The target is a DUF2796 domain-containing protein from an unclassified Rheinheimera.

Target sequence: MNTNRSKKCWPGKLLMATMMLAAGLAQAQQHAEHGAHQHGKASLTFVLDGNEAELVLSTAAANIVGFEHKASTDAERQQQQQQLEMLKSGSWFMLATAANCSISGQNFREEQGDANHADLYVDFQILCQAPLKLSDISFSLFSQSPALESLNVQYLVNGEAGVAELTAKNAVLKLIR

Starting binder: QEFQDVEAIIRIFKKFGSSDEEAQDIFLKMARRYLKKRKKSKAGKKAYKRFKAFVKEYRRARRERRR

Modelled complex:
Amino acid sequence: MNTNRSKKCWPGKLLMATMMLAAGLAQAQQHAEHGAHQHGKASLTFVLDGNEAELVLSTAAANIVGFEHKASTDAERQQQQQQLEMLKSGSWFMLATAANCSISGQNFREEQGDANHADLYVDFQILCQAPLKLSDISFSLFSQSPALESLNVQYLVNGEAGVAELTAKNAVLKLIR
Amino acid sequence: QEFQDVEAIIRIFKKFGSSDEEAQDIFLKMARRYLKKRKKSKAGKKAYKRFKAFVKEYRRARRERRR
């Protein structure tokens, strides 16, 4: 199973790599205005299944670190380290306290793109003792990473799927039961 | 129930419309895991089969858009 960047395959998830769908549907979705690696925009996926949840952030590194060029000074390297440690800690999201959730695992991956940008992926495994009480998730990421302007969320919570766009002024994901 | 779940997942995936292929793949991976855990019932097996067919079609269309 290959994990290198150039293949864009999830380990164990690539079935046939072939889609037979008519081009119209896929073409319409490809022209969405969000574009990969847009400045200021990140993608978040959240799935809650019983007591287990997974939260994955996908973002250009510049949205987190605050600059697009390679870190070249001690101050820039320290800022990069500080911001990556904040991202990896999971301190930037809080699940509703009543759900009694804790992070049980974390995985971080950096992918280098073109010479002047990289992409970050951080994946949190979460256990909730009272998942039916998970009413919302609040995010402090916008204040900790001012370059981030919006967070596009897809979620699946006990069979209910939805989308939301979050910003610094609306940084709470309300979950439907 | 499981069959309604898969149709909701597919509907939301299409509505999300992200051109960030990694974000799309992340959602599909997590949705696959969710549906796979529900394969014990007849409805769950049918839902999982429906999802796999959708992903196959989606990935073929995506590959044909990219050259």
């Amino acid at each position: 199973m290959n994990t290198n960047r150039s293949k864009k395959c999830w380990p164990g998830k690539l079935l046939m790599a072939t889609m037979m769908l008519a081009a119209g549907l896929a073409q319409a979705q490809q022209h969405a205005e969000h574009g990969a690696h847009q400045h200021g925009k990140a993608s978040l996926t959240f799935v809650l299944d019983g007591n287990e949840a997974e939260l994955v952030l996908s973002t250009a590194a510049a949205n987190i670190v605050g600059f697009e060029h390679k870190a070249s000074t001690d101050a820039e390297r320290q800022q990069q380290q500080q911001q990556l440690e904040m991202l990896k800690s999971g301190s930037w999201f809080m699940l509703a306290t009543a759900a009694n959730c804790s992070i049980s695992g974390q995985n971080f991956r950096e992918e280098q793109g073109d010479a002047n940008h990289a992409d970050l992926y951080v994946d949190f495994q979460i256990l909730c003792q009272a998942p039916l009480k998970l009413s919302d998730i609040s995010f402090s990421l916008f204040s900790q990473s001012p370059a981030l302007e919006s967070l596009n969320v897809q979620y699946l919570v006990n069979g209910e799927a939805g989308v939301a766009e979050l910003t610094a002024k609306n940084a709470v994901l309300k979950l439907i039961r | 129930q499981e069959f309604q779940d898969v149709e909701a997942i597919i509907r939301i995936f299409k509505k999300f419309g992200s051109s960030d292929e990694e974000a799309q793949d992340i959602f599909l991976k997590m949705a696959r895991r969710y549906l796979k855990k529900r394969k014990k019932s007849k409805a769950g097996k049918k839902a999982y089969k429906r999802f796999k067919a959708f992903v196959k079609e989606y990935r073929r269309a995506r590959r044909e858009r990219r050259r």

All structures and outcomes here come from computation, with none measured in the laboratory.

## Design 1

Problem: How do K56R, Y58H, A61L and R65Q, in the binder's third helix, compare with the starting reference?

Solution: They are predicted to be tolerated, and the reference stays. The pose shifts, but none of these positions holds a steady target contact before or after.

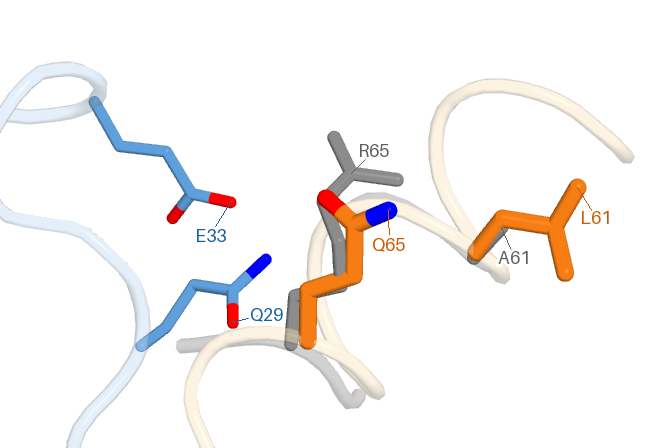
R65Q and A61L near target Gln29 and Glu33, with the old binder laid onto the new pose, old side chains gray, new ones orange and target residues blue. The close-ups each come from a single predicted structure, whose polar contacts are dashed; a bond that most other predictions lack is treated as absent in the text.

## Design 2

Problem: What about K56Q, Y58H and R65E in the same helix?

Solution: The design ranks about level and is not kept. The pose moves again, and these positions still make no lasting contact, which may explain why even a charge reversal passes.

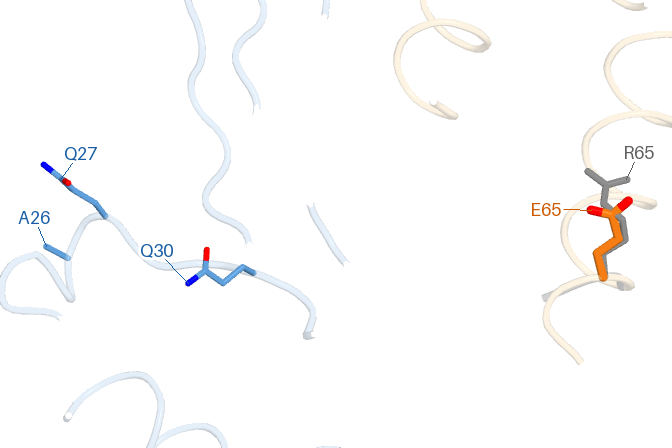
R65E with target Ala26, Gln27 and Gln30.

## Design 3

Problem: What follows from S18R in the binder's loop, R32Y in helix 2 and R65S in helix 3?

Solution: The design ranks far worse, and no reliable pose emerges. Binder Ser18 only grazed target Ser43, and the other two had no steady partner, so the old contacts do not explain the drop.

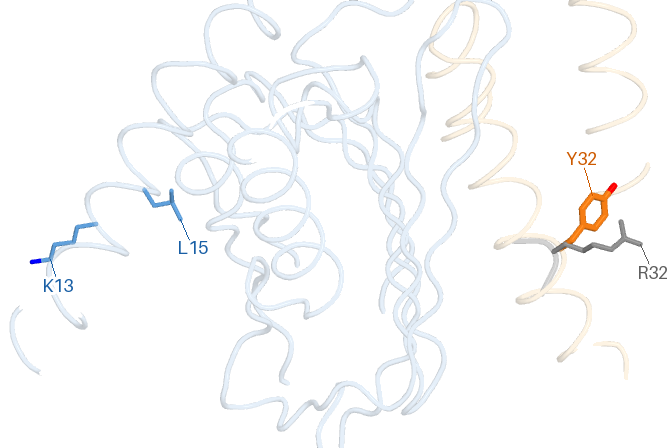
R32Y with target Lys13 and Leu15.

## Design 4

Problem: What does I12A do in helix 1?

Solution: It is expected to enhance affinity greatly and becomes the reference. Binder Ala12 rests on target Ala161 and Gly162, as isoleucine did, but the pose shifts. Binder Lys15 now meets target Val163, and binder Ala23 gains a backbone hydrogen bond to target Gln154. The smaller side chain probably lets the helix settle better against this strand.

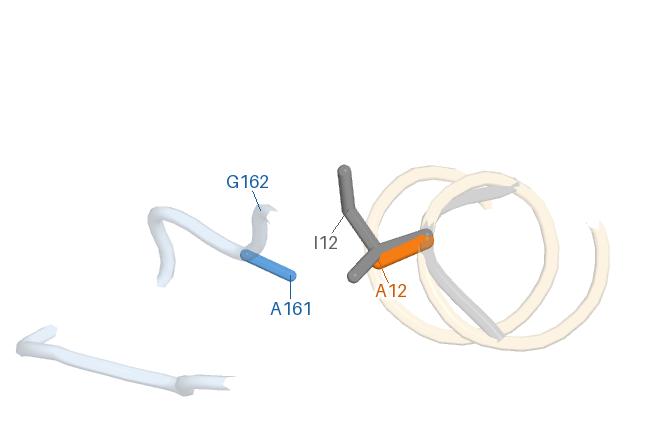
I12A with target Ala161 and Gly162, the old binder laid onto the new pose.

## Design 5

Problem: How do F16L in helix 1, D20S in the loop, and I26Y and F27L in helix 2 fare?

Solution: They are predicted to be highly damaging, leaving the binder without a dependable placement. Binder Phe16 covered target residues 152–154 and Val163, while binder Asp20 hydrogen-bonded to target Ser43 and Ser58. Binder Ile26 lay on target Thr45 and Val56, and binder Phe27 on target Thr45 and Gln154. Reshaping so much of the contact surface plausibly spoils the fit, though no single swap can be blamed.

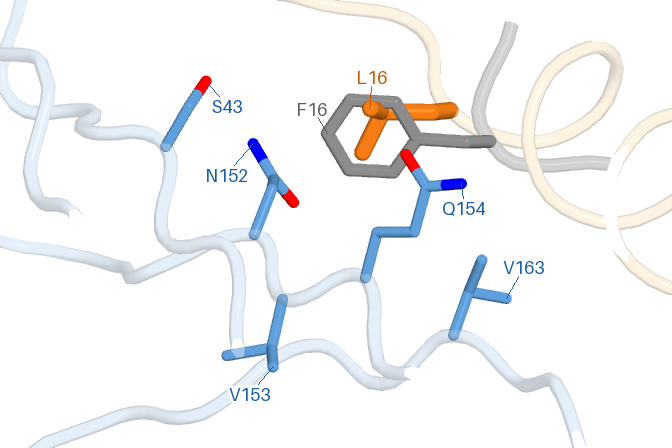
F16L with target Ser43, Asn152, Val153, Gln154 and Val163.

## Design 6

Problem: What happens with S19I in the loop and A23I and F27Y in helix 2?

Solution: The design is predicted to bind much worse. Binder position 19 loses its hydrogen bond to target Gln38. Binder Ile23 presses on target Ser43, Val56 and Ser58, replacing alanine's backbone bond to target Gln154. Binder Tyr27 keeps phenylalanine's partners, but the pose shifts and binder Ile26 leaves target Thr45. A branched, nonpolar residue may sit poorly beside those serines.

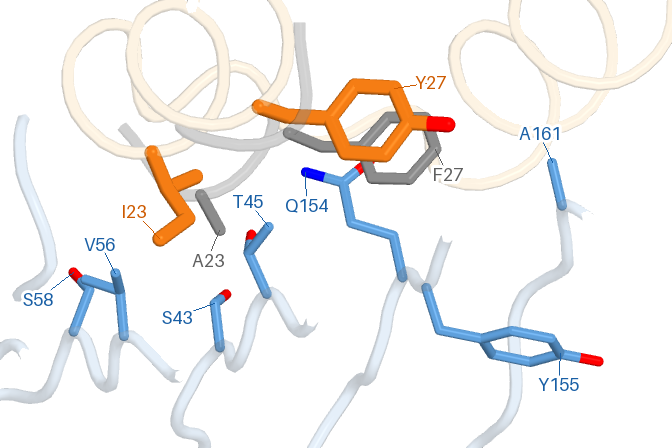
A23I and F27Y with target Ser43, Thr45, Val56, Ser58 and Gln154.

## Design 7

Problem: How does the loop swap S18Y fare with E21T, I26H and A31M in helix 2?

Solution: The design ranks far worse, and its pose is uncertain. Binder Glu21 had hydrogen-bonded to target His34, and polar histidine may be a poor substitute for binder Ile26 against target Thr45 and Val56. The swaps at 18 and 31 also add bulk where small residues brushed target Ser43 and Leu156.

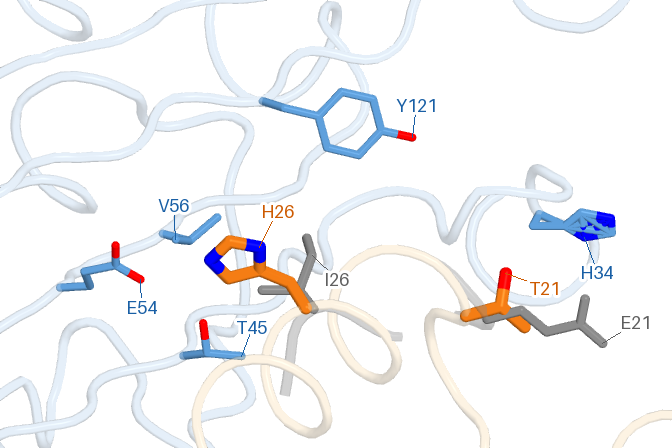
I26H and E21T with target His34, Thr45, Glu54, Val56 and Tyr121.

## Design 8

Problem: What do A8S, A23N and R66K, one in each helix, achieve?

Solution: They are predicted to be advantageous, and all three enter the reference. Binder Ser8 hydrogen-bonds to the backbone of target Ala161, which alanine merely brushed. Binder Asn23 bonds to target Ser58 and Gln154, while binder Asp20 trades target Ser58 for Tyr121. Binder Lys66 has no steady partner. Compact polar groups seem to suit these sites, although the credit cannot be divided.

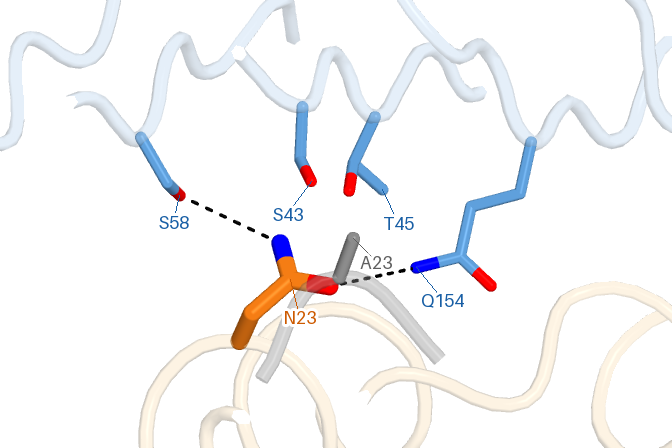
A23N with target Ser43, Thr45, Ser58 and Gln154.

## Design 9

Problem: What is the effect of S19Q in the loop with E21D and Q24T in helix 2?

Solution: They are expected to reduce affinity sharply. These positions had little direct contact, so the cause may be indirect. As the pose shifts, binder Glu22 loses a salt bridge to target Arg109 and approaches the like-charged target Asp119, though it gains a hydrogen bond to target Tyr121.

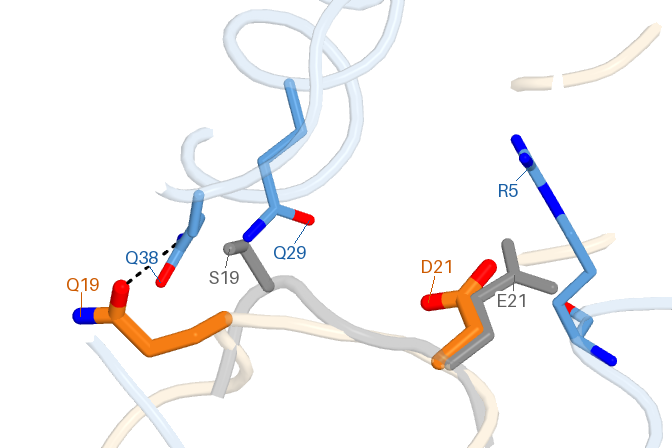
S19Q and E21D with target Arg5, Gln29 and Gln38, the old binder laid onto the new pose.

## Design 10

Problem: How do I9L in helix 1 and N23L, R33L and K37M in helix 2 compare?

Solution: The design ranks far worse, with no trustworthy pose. Binder Ile9 lay against target Leu156, and leucine is a modest change there. The nonpolar replacements, however, cannot reproduce binder Asn23's hydrogen bonds, or the salt bridges from binder Arg33 to target Glu54 and from binder Lys37 to target Asp49 and Glu52. Those losses are a likely cause.

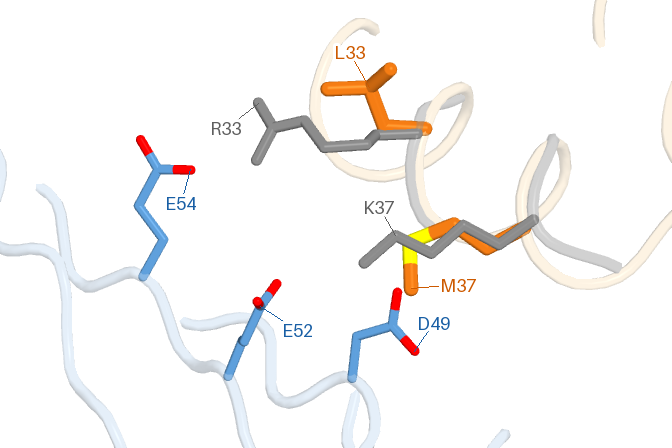
K37M and R33L with target Asp49, Glu52 and Glu54, the variant laid onto the earlier design's pose.

## Design 11

Problem: What comes of F13I, E21D, M30L and A43E, spread over all three helices?

Solution: The design is predicted to bind better and becomes the reference. Binder Leu30 keeps methionine's contacts with target Val47 and Glu54 but gives up Thr45 and Val56. Binder position 13 still just grazes target Gln154, and positions 21 and 43 have no steady partners. Elsewhere, binder Ala12 gains a backbone bond to target Gln154, binder Asp20 switches from target Tyr121 to Ser43, and binder Phe16 loses some packing. The benefit may lie in this reseating.

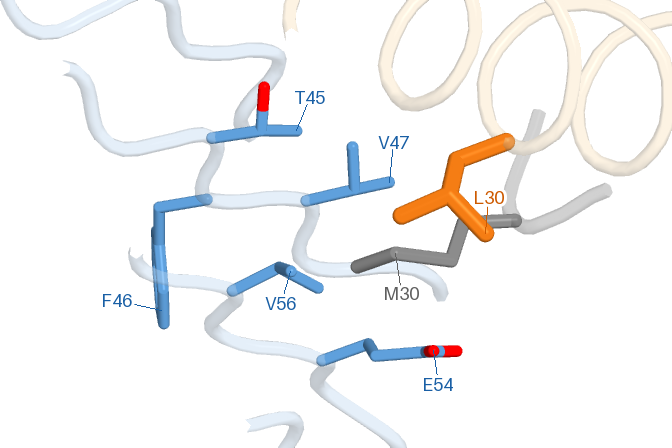
M30L with target Thr45, Phe46, Val47, Glu54 and Val56.

## Design 12

Problem: Does D5N, early in helix 1, matter?

Solution: It is predicted to be tolerated, leaving the reference unchanged. Both side chains rest on target Gly159, so the charge appears dispensable.

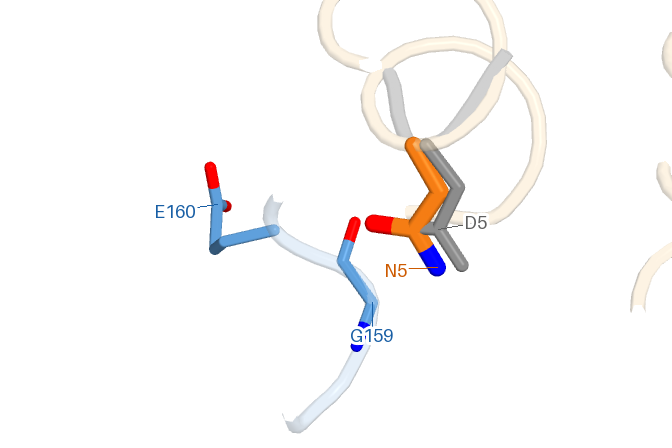
D5N with target Gly159 and Glu160.

## Design 13

Problem: What do K37N and R38L in helix 2 do alongside F54L and R60Y in helix 3?

Solution: They are predicted to be severely damaging. Binder Lys37 and Arg38 both formed salt bridges with target Asp49. Asparagine retains only a hydrogen bond, and leucine no steady contact. The helix 3 positions stay off the interface, so lost charge pairing is the likeliest explanation.

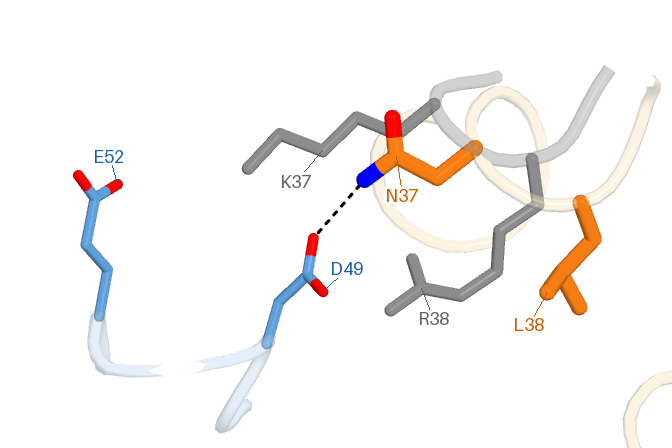
K37N and R38L with target Asp49 and Glu52.

## Design 14

Problem: How do E22S, Y34F and K37R in helix 2 fare with R65Y in helix 3?

Solution: The design ranks about the same, and the reference stands. Binder Phe34 keeps tyrosine's packing on target Asp49, Leu156 and Gly159 but loses the hydrogen bond to that glycine's backbone. Binder Arg37 pairs with target Glu52 as well as Asp49, binder Ser22 adds a hydrogen bond to target Tyr121, and binder Tyr65 has no steady partner. Gains and losses may cancel.

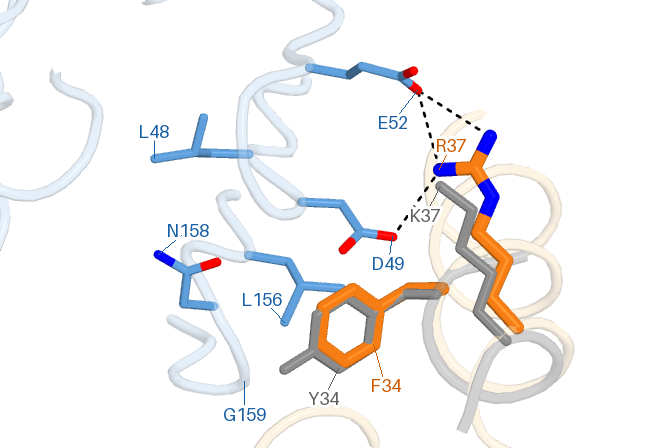
Y34F and K37R with target Asp49, Glu52, Leu156 and Gly159.

## Design 15

Problem: What does K14F change in helix 1?

Solution: It is predicted to be neutral and is not kept. Binder Lys14 had no steady contact, and the new ring only skims target Met20, probably burying little surface. The pose shifts, bringing binder Glu22 near the like-charged target Glu111.

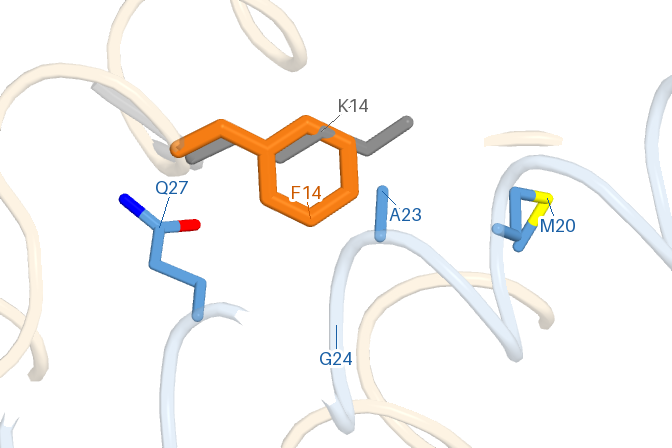
K14F with target Met20, Ala23, Gly24 and Gln27, the old binder laid onto the new pose.

## Design 16

Problem: How does Q24L fare in helix 2?

Solution: It is expected to reduce affinity. Binder Gln24 hydrogen-bonds to target Gln154 in the reference, which leucine's side chain cannot do. The pose shifts, binder Asn23 loses its own bond to that glutamine, and binder Phe16 leaves target Asn152. The amide seems to help hold this polar network together.

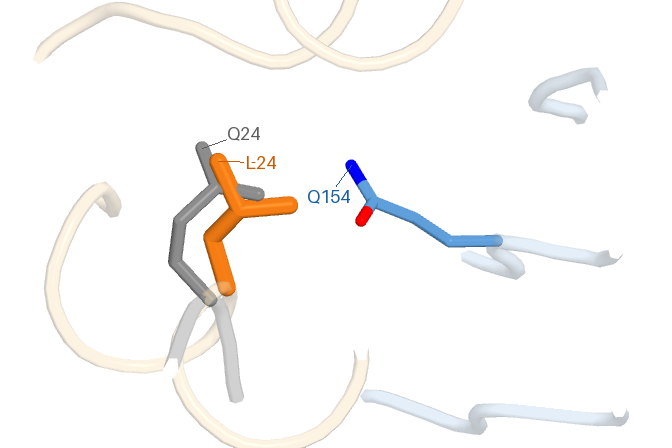
Q24L with target Gln154.

## Design 17

Problem: What follows from I13V in helix 1 with G17E and S19Y in the loop?

Solution: The design ranks worse. Binder Val13 grazes target Gln154 as before, binder Glu17 finds no partner, and binder Tyr19 only brushes target Gly35, Ala36, Gln38 and Asn152. The contacts offer no clear cause, though losing a flexible glycine could strain the loop.

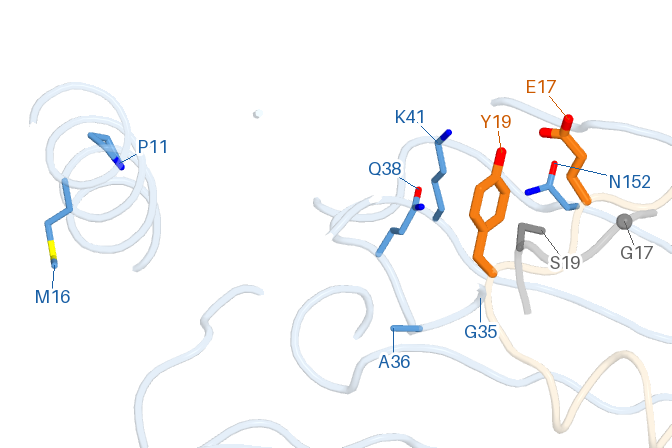
S19Y and G17E with target Gly35, Ala36, Gln38 and Asn152.

## What the target wants

Design 11 is the best overall and ranks far above the start, carrying A8S, I12A, F13I, E21D, A23N, M30L, A43E and R66K.

Its sequence: QEFQDVESIIRAIKKFGSSDDENQDIFLKLARRYLKKRKKSKEGKKAYKRFKAFVKEYRRARRERKR

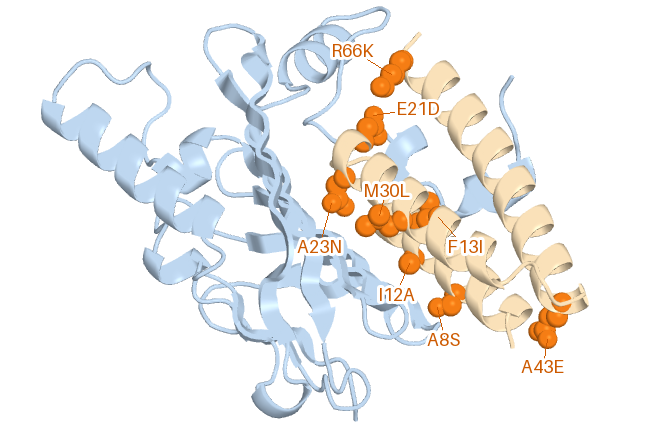
The whole final complex, with the target pale blue, the binder pale orange and side chains that differ from the start as orange spheres.

The predictions favor a binder that lays helices 1 and 2 across the target's strands. The clearest single gain is a small residue at binder position 12, against target Ala161 and Gly162. Nonpolar packing comes from binder Ile9, Phe16, Ile26, Phe27, Leu30 and an aromatic ring at 34, which together cover target Thr45, Val47, Val56, Leu156 and Val163.

Around that core, the predictions favor hydrogen-bonding side chains: binder Ser8 at the backbone of target Ala161, binder Asp20 at target Ser43, and binder Asn23 and Gln24 at target Gln154. They also favor positive charges at binder positions 33, 37 and 38, facing target Glu54 and Asp49.

The changes to avoid are extra bulk at binder position 12, large nonpolar residues at 23 or 24, and removal of those positive charges. Every design that enlarges binder Ser18 or Ser19 also ranks worse, though always alongside other swaps. Binder positions 5 and 14 and the late part of helix 3 appear forgiving.